Researcher: The target is the chromosome partition protein MukE from Haemophilus ducreyi: MTEYIQDAIPAKLAIAIANPIFPQLDSQLRAGRHISIEMLDEHAFLMDFQTELESFYRRYHVDLIRAPEGFFYLRPKASTLIARSAMSEMEMLVGKVLCYLYLSPERLAQQGIFSQDDVYEELLNLADENKLLKAVNPRSTGSDLDRAKLAEKVGGALRRLARIGIITRVGEQNSKKFIISEAVFRFGADVRAGDDPREVQLRLIRDGEATTPTLLTTEAIEFAEDGARDELEESEAE

The starting minibinder is: MEREYSRIQRVIILYFIAKFVFRPEGLSEEEYEELFEKLSKMSAEELLEYLKRLAEEKDPIYSRFYDHFKRFLERFR

This is the structural model for those sequences.
Amino acid sequence: MTEYIQDAIPAKLAIAIANPIFPQLDSQLRAGRHISIEMLDEHAFLMDFQTELESFYRRYHVDLIRAPEGFFYLRPKASTLIARSAMSEMEMLVGKVLCYLYLSPERLAQQGIFSQDDVYEELLNLADENKLLKAVNPRSTGSDLDRAKLAEKVGGALRRLARIGIITRVGEQNSKKFIISEAVFRFGADVRAGDDPREVQLRLIRDGEATTPTLLTTEAIEFAEDGARDELEESEAE
Amino acid sequence: MEREYSRIQRVIILYFIAKFVFRPEGLSEEEYEELFEKLSKMSAEELLEYLKRLAEEKDPIYSRFYDHFKRFLERFR
């Protein structure tokens, strides 16, 4: 009697894995990169093989997610076999600022290109500078040194967000300009059909993709209710 | 009901045109601002038709790209 053998790997999955695009894309996904429409070939591949790759990654205790806004990423489970690191409080805050910039018609008219200074300026429009400076240095008196330290943390957050595909640097060499990917909506609950911004942050914390904020940092990053960040900070200052 | 594009979808379409149509053409800052202001007044439907016409007039790669971008938006919630 010949042993009955089904393919251990479905035929369509075998085609996906054999595709030359897959090894690099798999490496990027496992490193936490968000795959947005700008990565045309990779995104098209994921659209074509989504079902098969969901099953494939589930074997590593990781979900391949297509967000409502259309980008792909891996979401690890508690027992995941794939290494990862959580986003810091500053990375979460900068991500929310980037979401506001992405939606701003006036800044969109800046050719869709942003700089670190644009992010820093918008952060100060949405949050209390004194509270941000004290989160970086508890003894801050608002000195230029403290502002430079805050700007450096913003720069560090932007570098991490570039590595995971939230922004893409543009310009050749000395340019510090970037474009924002629709993957930025990982941070924007107010752009998802009625999602509570606090629920988005709690989901990320629960899933191990973000750290639990401190009380000071929590006050600084409560953008959650349309302008509530500024209202909350103003209310507390008053 | 007739499909209505959300504000978010419209922003994504416009931003995409800015990134992938205008930047490769090497427009001056002034030329880019004039075109972007014109496009920023368009509805999502008008922007998609604009992108479709560019895809038909340009390199076949743009036609493939338009087809995929349309699929992208159709899966958008």

Modeller: Every structure and effect on binding here comes from computation, not experiment.

Researcher: Does the K19A variant bind better or worse than the starting design?

Modeller: Far worse; predicted binding drops sharply. Lys19, on the binder's first helix, forms a salt bridge with target Glu38 and rests against target Ile179. Alanine has neither the charge nor the reach for this, which may explain why no reliable bound arrangement emerges. Lysine stays.

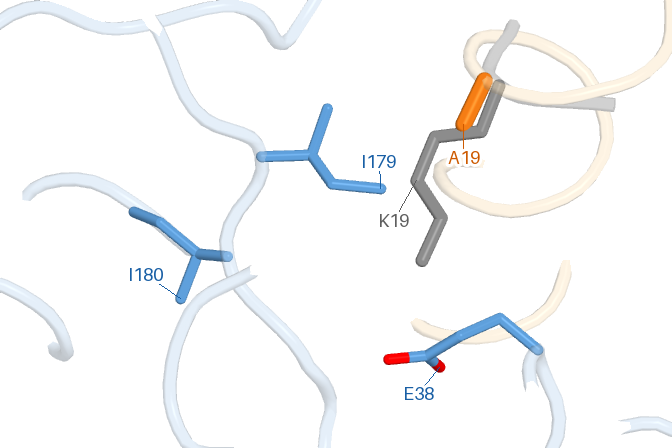
K19A with target Glu38, Ile179 and Ile180, showing the old side chain in gray, the new in orange and target residues in blue. Throughout, dashed lines are the polar contacts of just the one model drawn; the text counts only contacts that most of the models share.

Researcher: Should I expect I12Y+F20L+F76K to boost binding?

Modeller: No, expect a steep decline. Binder Ile12 fits against target Tyr102, Glu182 and Phe185, where tyrosine may be too bulky. Binder Phe20 has no consistent partner, while Phe76 touches target Glu69. The new complex is too uncertain to assign blame, and all three mutations are dropped.

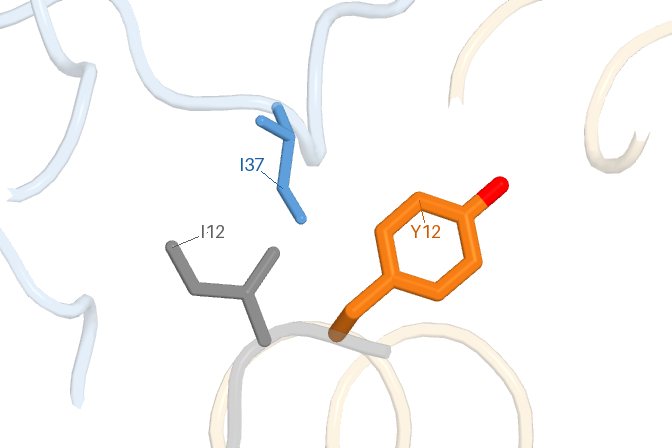
I12Y near target Ile37, with the old binder laid onto the new pose.

Researcher: Is F22M a favourable change?

Modeller: It is predicted to be neutral. Neither side chain at this first-helix position holds on to the target. Elsewhere, binder Arg7 gains a hydrogen bond to the backbone of target Asp195, while binder Leu14 and Tyr15 lose touch with target Leu108. These shifts may cancel, and the starting design stays.

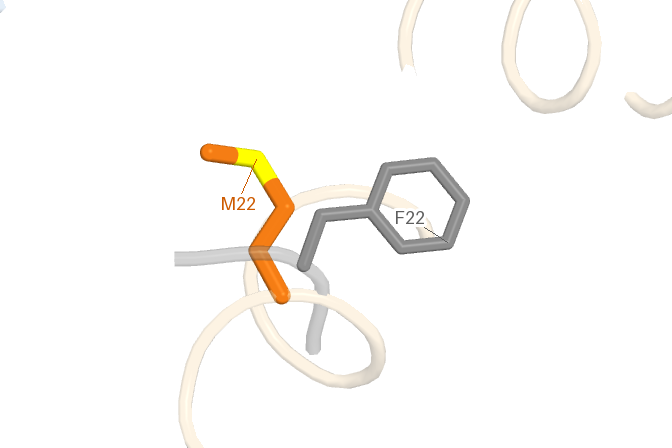
F22M, with no target residue close enough to draw.

Researcher: What happens to binding with R23K+R75E+F76M?

Modeller: Predicted binding goes up. On the binder's fourth helix, Arg75 puts a positive charge beside target Arg66. Glutamate turns that repulsion into a salt bridge and still lies against target Met47. This seems the likeliest cause, though it is not isolated: binder position 23 only grazes the target either way, and Met76 keeps the contact with target Glu69. This becomes the best design so far.

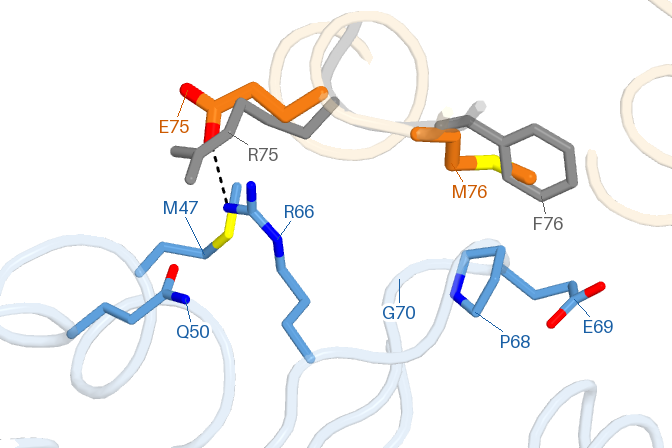
R75E and F76M with target Met47, Arg66, Pro68 and Glu69.

Researcher: Good or bad for binding: V11A+F22M+Y32Q?

Modeller: Probably bad, by the prediction. Tyr32, on the binder's second helix, hydrogen-bonds to the backbone of target Leu108 and touches target Ala109 and Gln111; glutamine keeps none of this. Binder Ala11 still reaches target Tyr102 but loses Leu103, and position 22 remains uninvolved. Losing the aromatic ring is one plausible cost. The set is not kept.

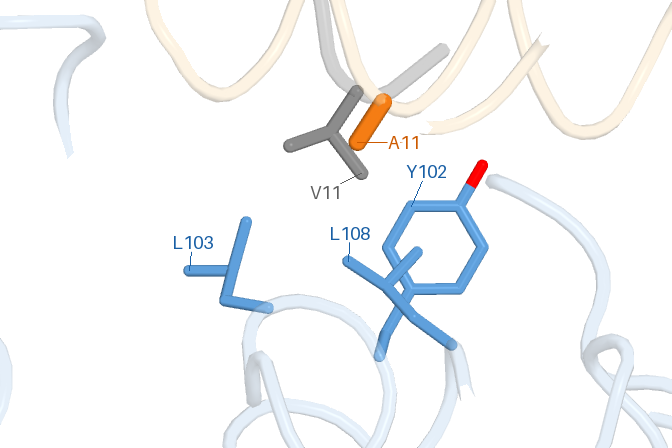
V11A with target Tyr102, Leu103 and Leu108.

Researcher: I'm deciding whether to order R7L+E37K. Does it bind better or worse than the best design so far?

Modeller: Neither; the prediction is about the same. Binder Leu7 settles against the target loop from Asp195 to Pro197, where arginine has no stable contact in this background, and binder Lys37 just brushes target Ala109. Binder Phe72 meanwhile loses target Glu69 and Glu182, perhaps offsetting the gain. Neither mutation is carried forward.

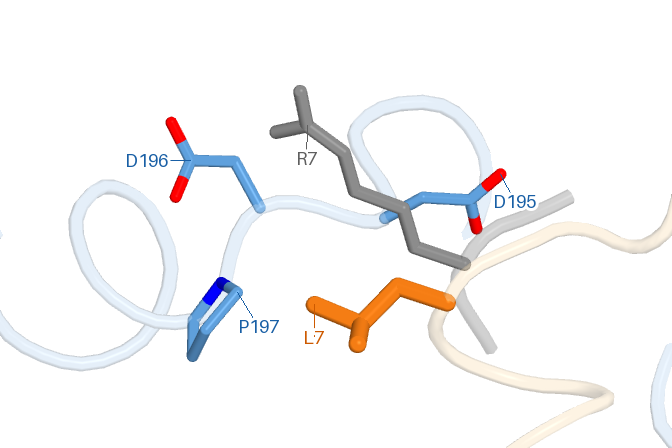
R7L with target Asp195, Asp196 and Pro197.

Researcher: Should I expect a boost from V11A+F16A?

Modeller: Yes, a large boost is predicted. Both first-helix side chains shrink: Ala11 keeps target Tyr102 but gives up Leu103, and Ala16 only skims target Ile37, which phenylalanine presses against. Binder Ile12 gains target Glu69. The contacts hardly explain so large a gain, though less bulk may let the helix seat better. Neither mutation can be credited alone, and both join the best design so far.

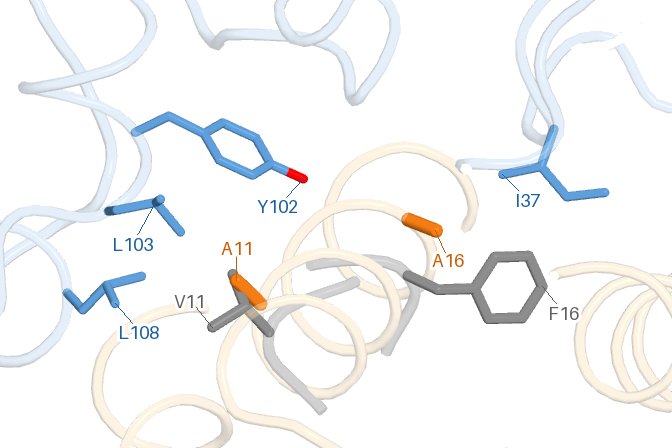
V11A and F16A with target Ile37, Tyr102, Leu103 and Leu108.

Researcher: Would R7E+F72M+E75Y be favourable?

Modeller: Neither favourable nor harmful, as modelled. Binder Glu7 gives up arginine's contacts with target Asp195 and Pro197, and binder Tyr75 loses the salt bridge to target Arg66. However, binder Met72 keeps phenylalanine's partners and adds target Met47, while the first helix gains backbone hydrogen bonds to target Tyr102. The trade appears even, and nothing is adopted.

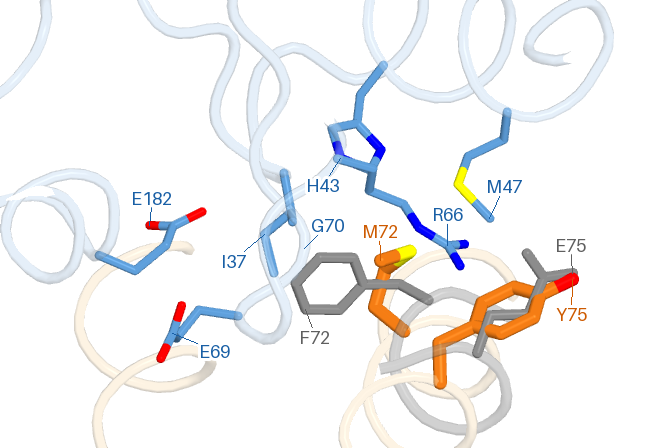
F72M and E75Y with target Ile37, His43, Met47, Arg66 and Gly70.

Researcher: What happens with K19A in the current background?

Modeller: Predicted binding falls a long way. Here binder Lys19 forms salt bridges with target Glu38 and Glu182 and a hydrogen bond with target Ser181. With alanine, the binder again cannot be placed reliably. This single mutation suggests that the acidic patch needs a long, positive partner, so lysine remains.

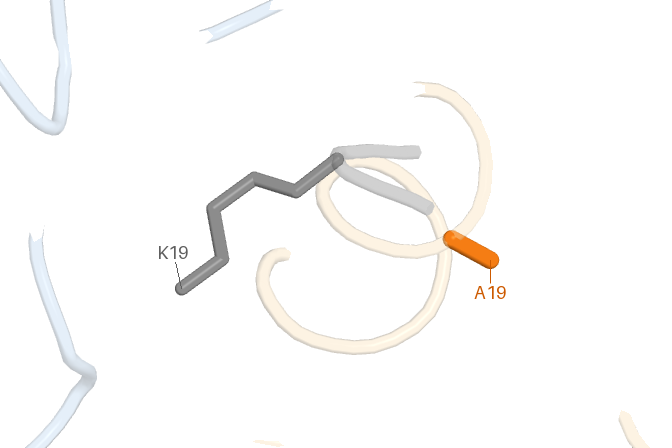
K19A, with the old binder laid onto the new pose and no target residue close enough to draw.

Researcher: Good or bad: L14F+S40I+H68L?

Modeller: Very bad for predicted binding. His68, on the binder's fourth helix, hydrogen-bonds to target His43 amid target Leu40, Ala44 and Met47. Binder Ser40 bonds to the backbone of target Leu108, a residue that binder Leu14 only grazes. Nonpolar side chains cannot supply those hydrogen bonds, but without a trustworthy complex the cause stays open. All three are dropped.

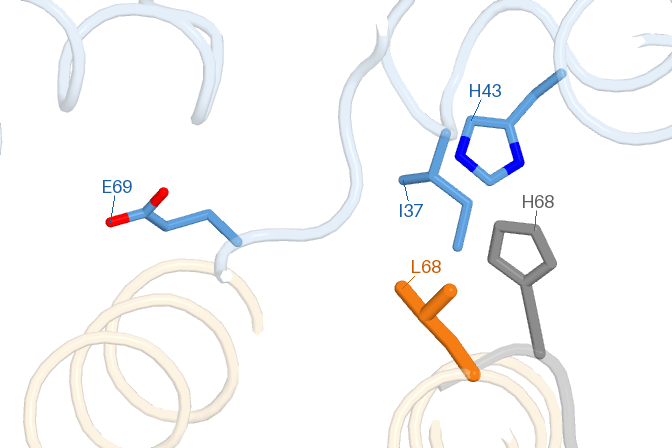
H68L with target Ile37, His43 and Glu69, the old binder laid onto the new pose.

Researcher: Does Y32T+H68F+M76N bind better or worse than the best design so far?

Modeller: Much worse, according to the prediction, and no dependable binding mode remains. Binder Tyr32 normally covers target Ile113 and Ile179, which threonine may be too short to do, and binder Met76 touches target Glu69. Phenylalanine at 68 keeps a ring but cannot hydrogen-bond to target His43. Both designs that replace binder His68 fare badly, although neither isolates it. This set is discarded too.

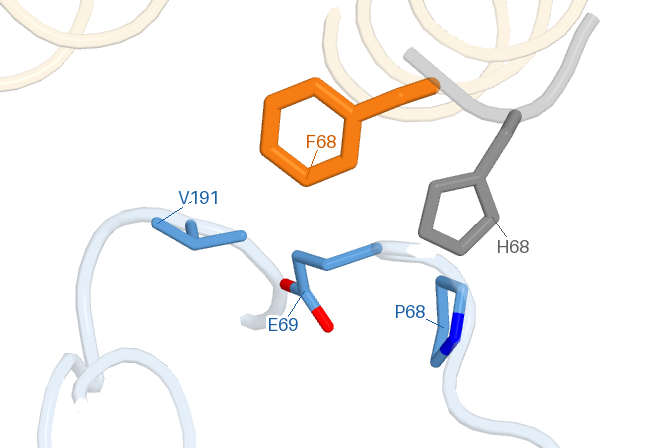
H68F with target Pro68, Glu69 and Val191, the old binder laid onto the new pose.

Researcher: Should I expect R7M+Y32F+F65E to help?

Modeller: No, expect a decline. Binder Phe65 lies against target Ile37 and Leu40; glutamate loses the isoleucine and brings charge to a greasy surface. Binder Met7 also lets go of target Asp195 and Pro197. Either could be responsible, whereas binder Phe32 preserves the contacts with target Ile113 and Ile179. None is kept.

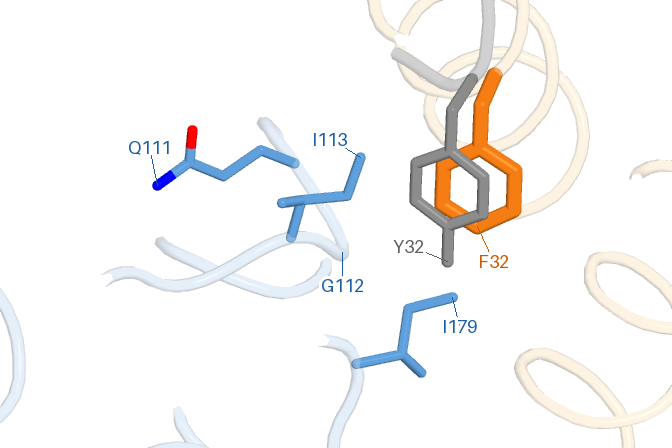
Y32F with target Gln111, Gly112, Ile113 and Ile179.

Researcher: Is E29Y a favourable change?

Modeller: Yes, it is predicted to be favourable. Glu29, on the binder's second helix, has a salt bridge to target Lys177 and a hydrogen bond to target Ser175. Tyrosine gives up the charge pair but retains both partners, spreads over target Ile113, Val170 and Gly171, and hydrogen-bonds to the backbone of the last two. That broader fit apparently outweighs the salt bridge. Tyr29 enters the best design so far.

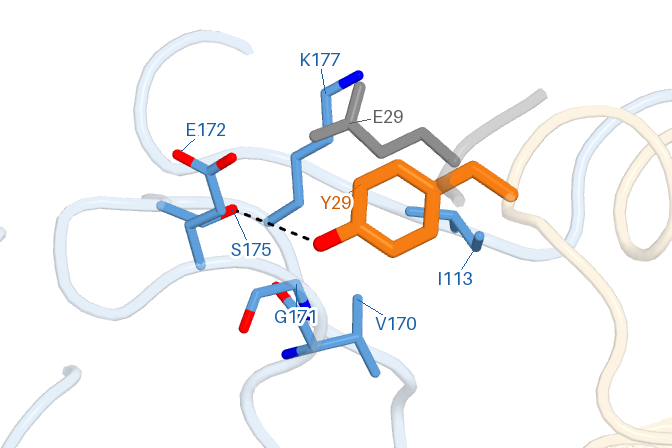
E29Y with target Ile113, Val170, Gly171, Ser175 and Lys177.

Researcher: What happens to binding with Y15F+Y29E?

Modeller: It is predicted to go down sharply. Binder Glu29 loses the whole tyrosine network and touches only target Gln111. The binder shifts, and its Lys19 loses the salt bridge to target Glu182. Binder Phe15 still meets target Tyr102, Leu108 and Phe114, so position 29 is the stronger suspect, though the missing hydroxyl at 15 may contribute. Both tyrosines stay.

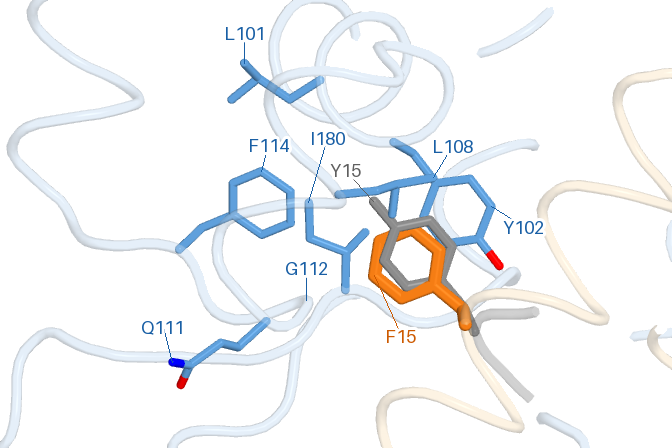
Y15F with target Tyr102, Leu108, Gly112 and Phe114.

Researcher: Good or bad for binding: S6T+F72Y+M76F?

Modeller: Neither, as computed. Binder Tyr72 keeps phenylalanine's partners and adds a hydrogen bond to the backbone of target Glu69. Binder Phe76 touches that glutamate as methionine does, and Thr6, in a loop, loses a marginal contact with target Asp195. Losses elsewhere, including the bridge from binder Lys19 to target Glu182, may balance the new bond. The best design so far is unchanged.

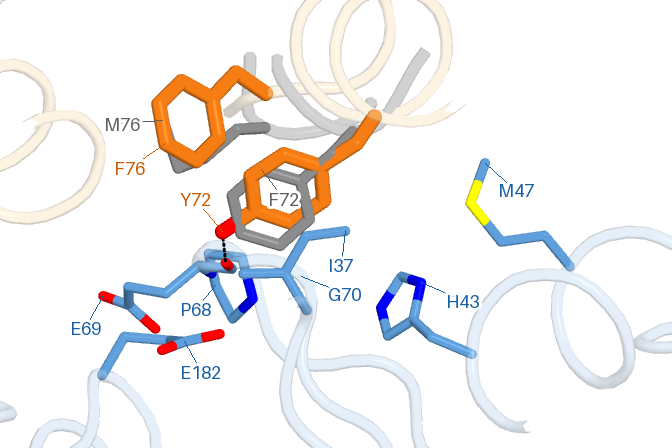
F72Y and M76F with target Ile37, His43, Glu69 and Gly70.

Researcher: Would F22M+Y29E bind better or worse?

Modeller: Far worse; predicted binding drops steeply. Binder position 22 stays clear of the target, while Glu29 finds no lasting partner in place of tyrosine's contacts around target Val170 and Gly171, and the binder moves. Since F22M alone is neutral in the starting design, losing tyrosine is the likely cause. The shift may explain why this drop exceeds the gain from E29Y. Neither mutation is kept.

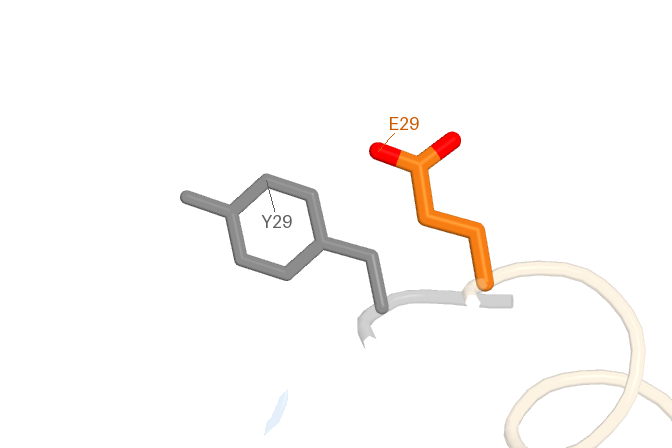
Y29E, with the old binder laid onto the new pose and no target residue close enough to draw.

Researcher: Should I expect R7G+F72Y to boost binding?

Modeller: No, expect a decline. Binder Gly7 loses arginine's contacts with target Asp195 and Pro197 and may loosen the first helix. Binder Tyr72 again bonds to the backbone of target Glu69. Because F72Y also appears in a neutral design, glycine is the likelier culprit, though unproven. Both are dropped.

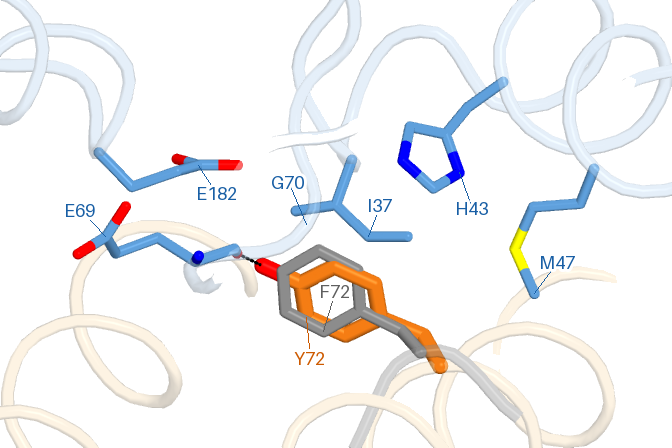
F72Y with target Ile37, His43, Glu69 and Gly70.

Researcher: Which design is best overall?

Modeller: The one carrying V11A+F16A+R23K+E29Y+R75E+F76M. It is predicted to bind far better than the start, with a confidently modelled interface: MEREYSRIQRAIILYAIAKFVFKPEGLSYEEYEELFEKLSKMSAEELLEYLKRLAEEKDPIYSRFYDHFKRFLEEMR

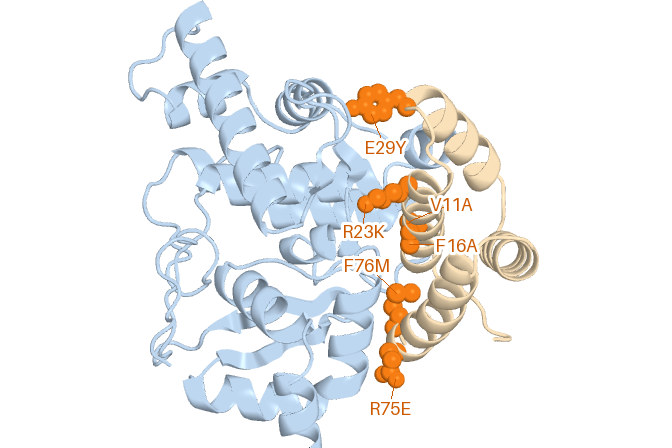
The final complex, with the target pale blue, the binder pale orange and side chains that differ from the start as orange spheres.

Researcher: What does this target want from a binder?

Modeller: The predictions most clearly favour lysine at binder position 19, facing target Glu38 and Glu182, and tyrosine at 29, offering a ring and hydrogen bonds around target Val170 and Gly171.

Evidence from combined mutations is less direct. It favours small side chains at binder positions 11 and 16, isoleucine at 12 against target Phe185, and an aromatic ring at 32 against target Ile113 and Ile179, with binder Tyr15 retained beside target Tyr102. On the fourth helix, it favours a hydrophobic residue at 65 against target Ile37 and Leu40, histidine at 68 for target His43, and glutamate over arginine at 75, opposite target Arg66. Binder positions 22, 72 and 76 seem to tolerate swaps among methionine and aromatic residues.

The predictions argue against alanine at binder position 19 or glutamate at 29 and, more tentatively, against extra bulk at 12, negative charge at 65, nonpolar replacements at 68 and glycine at 7.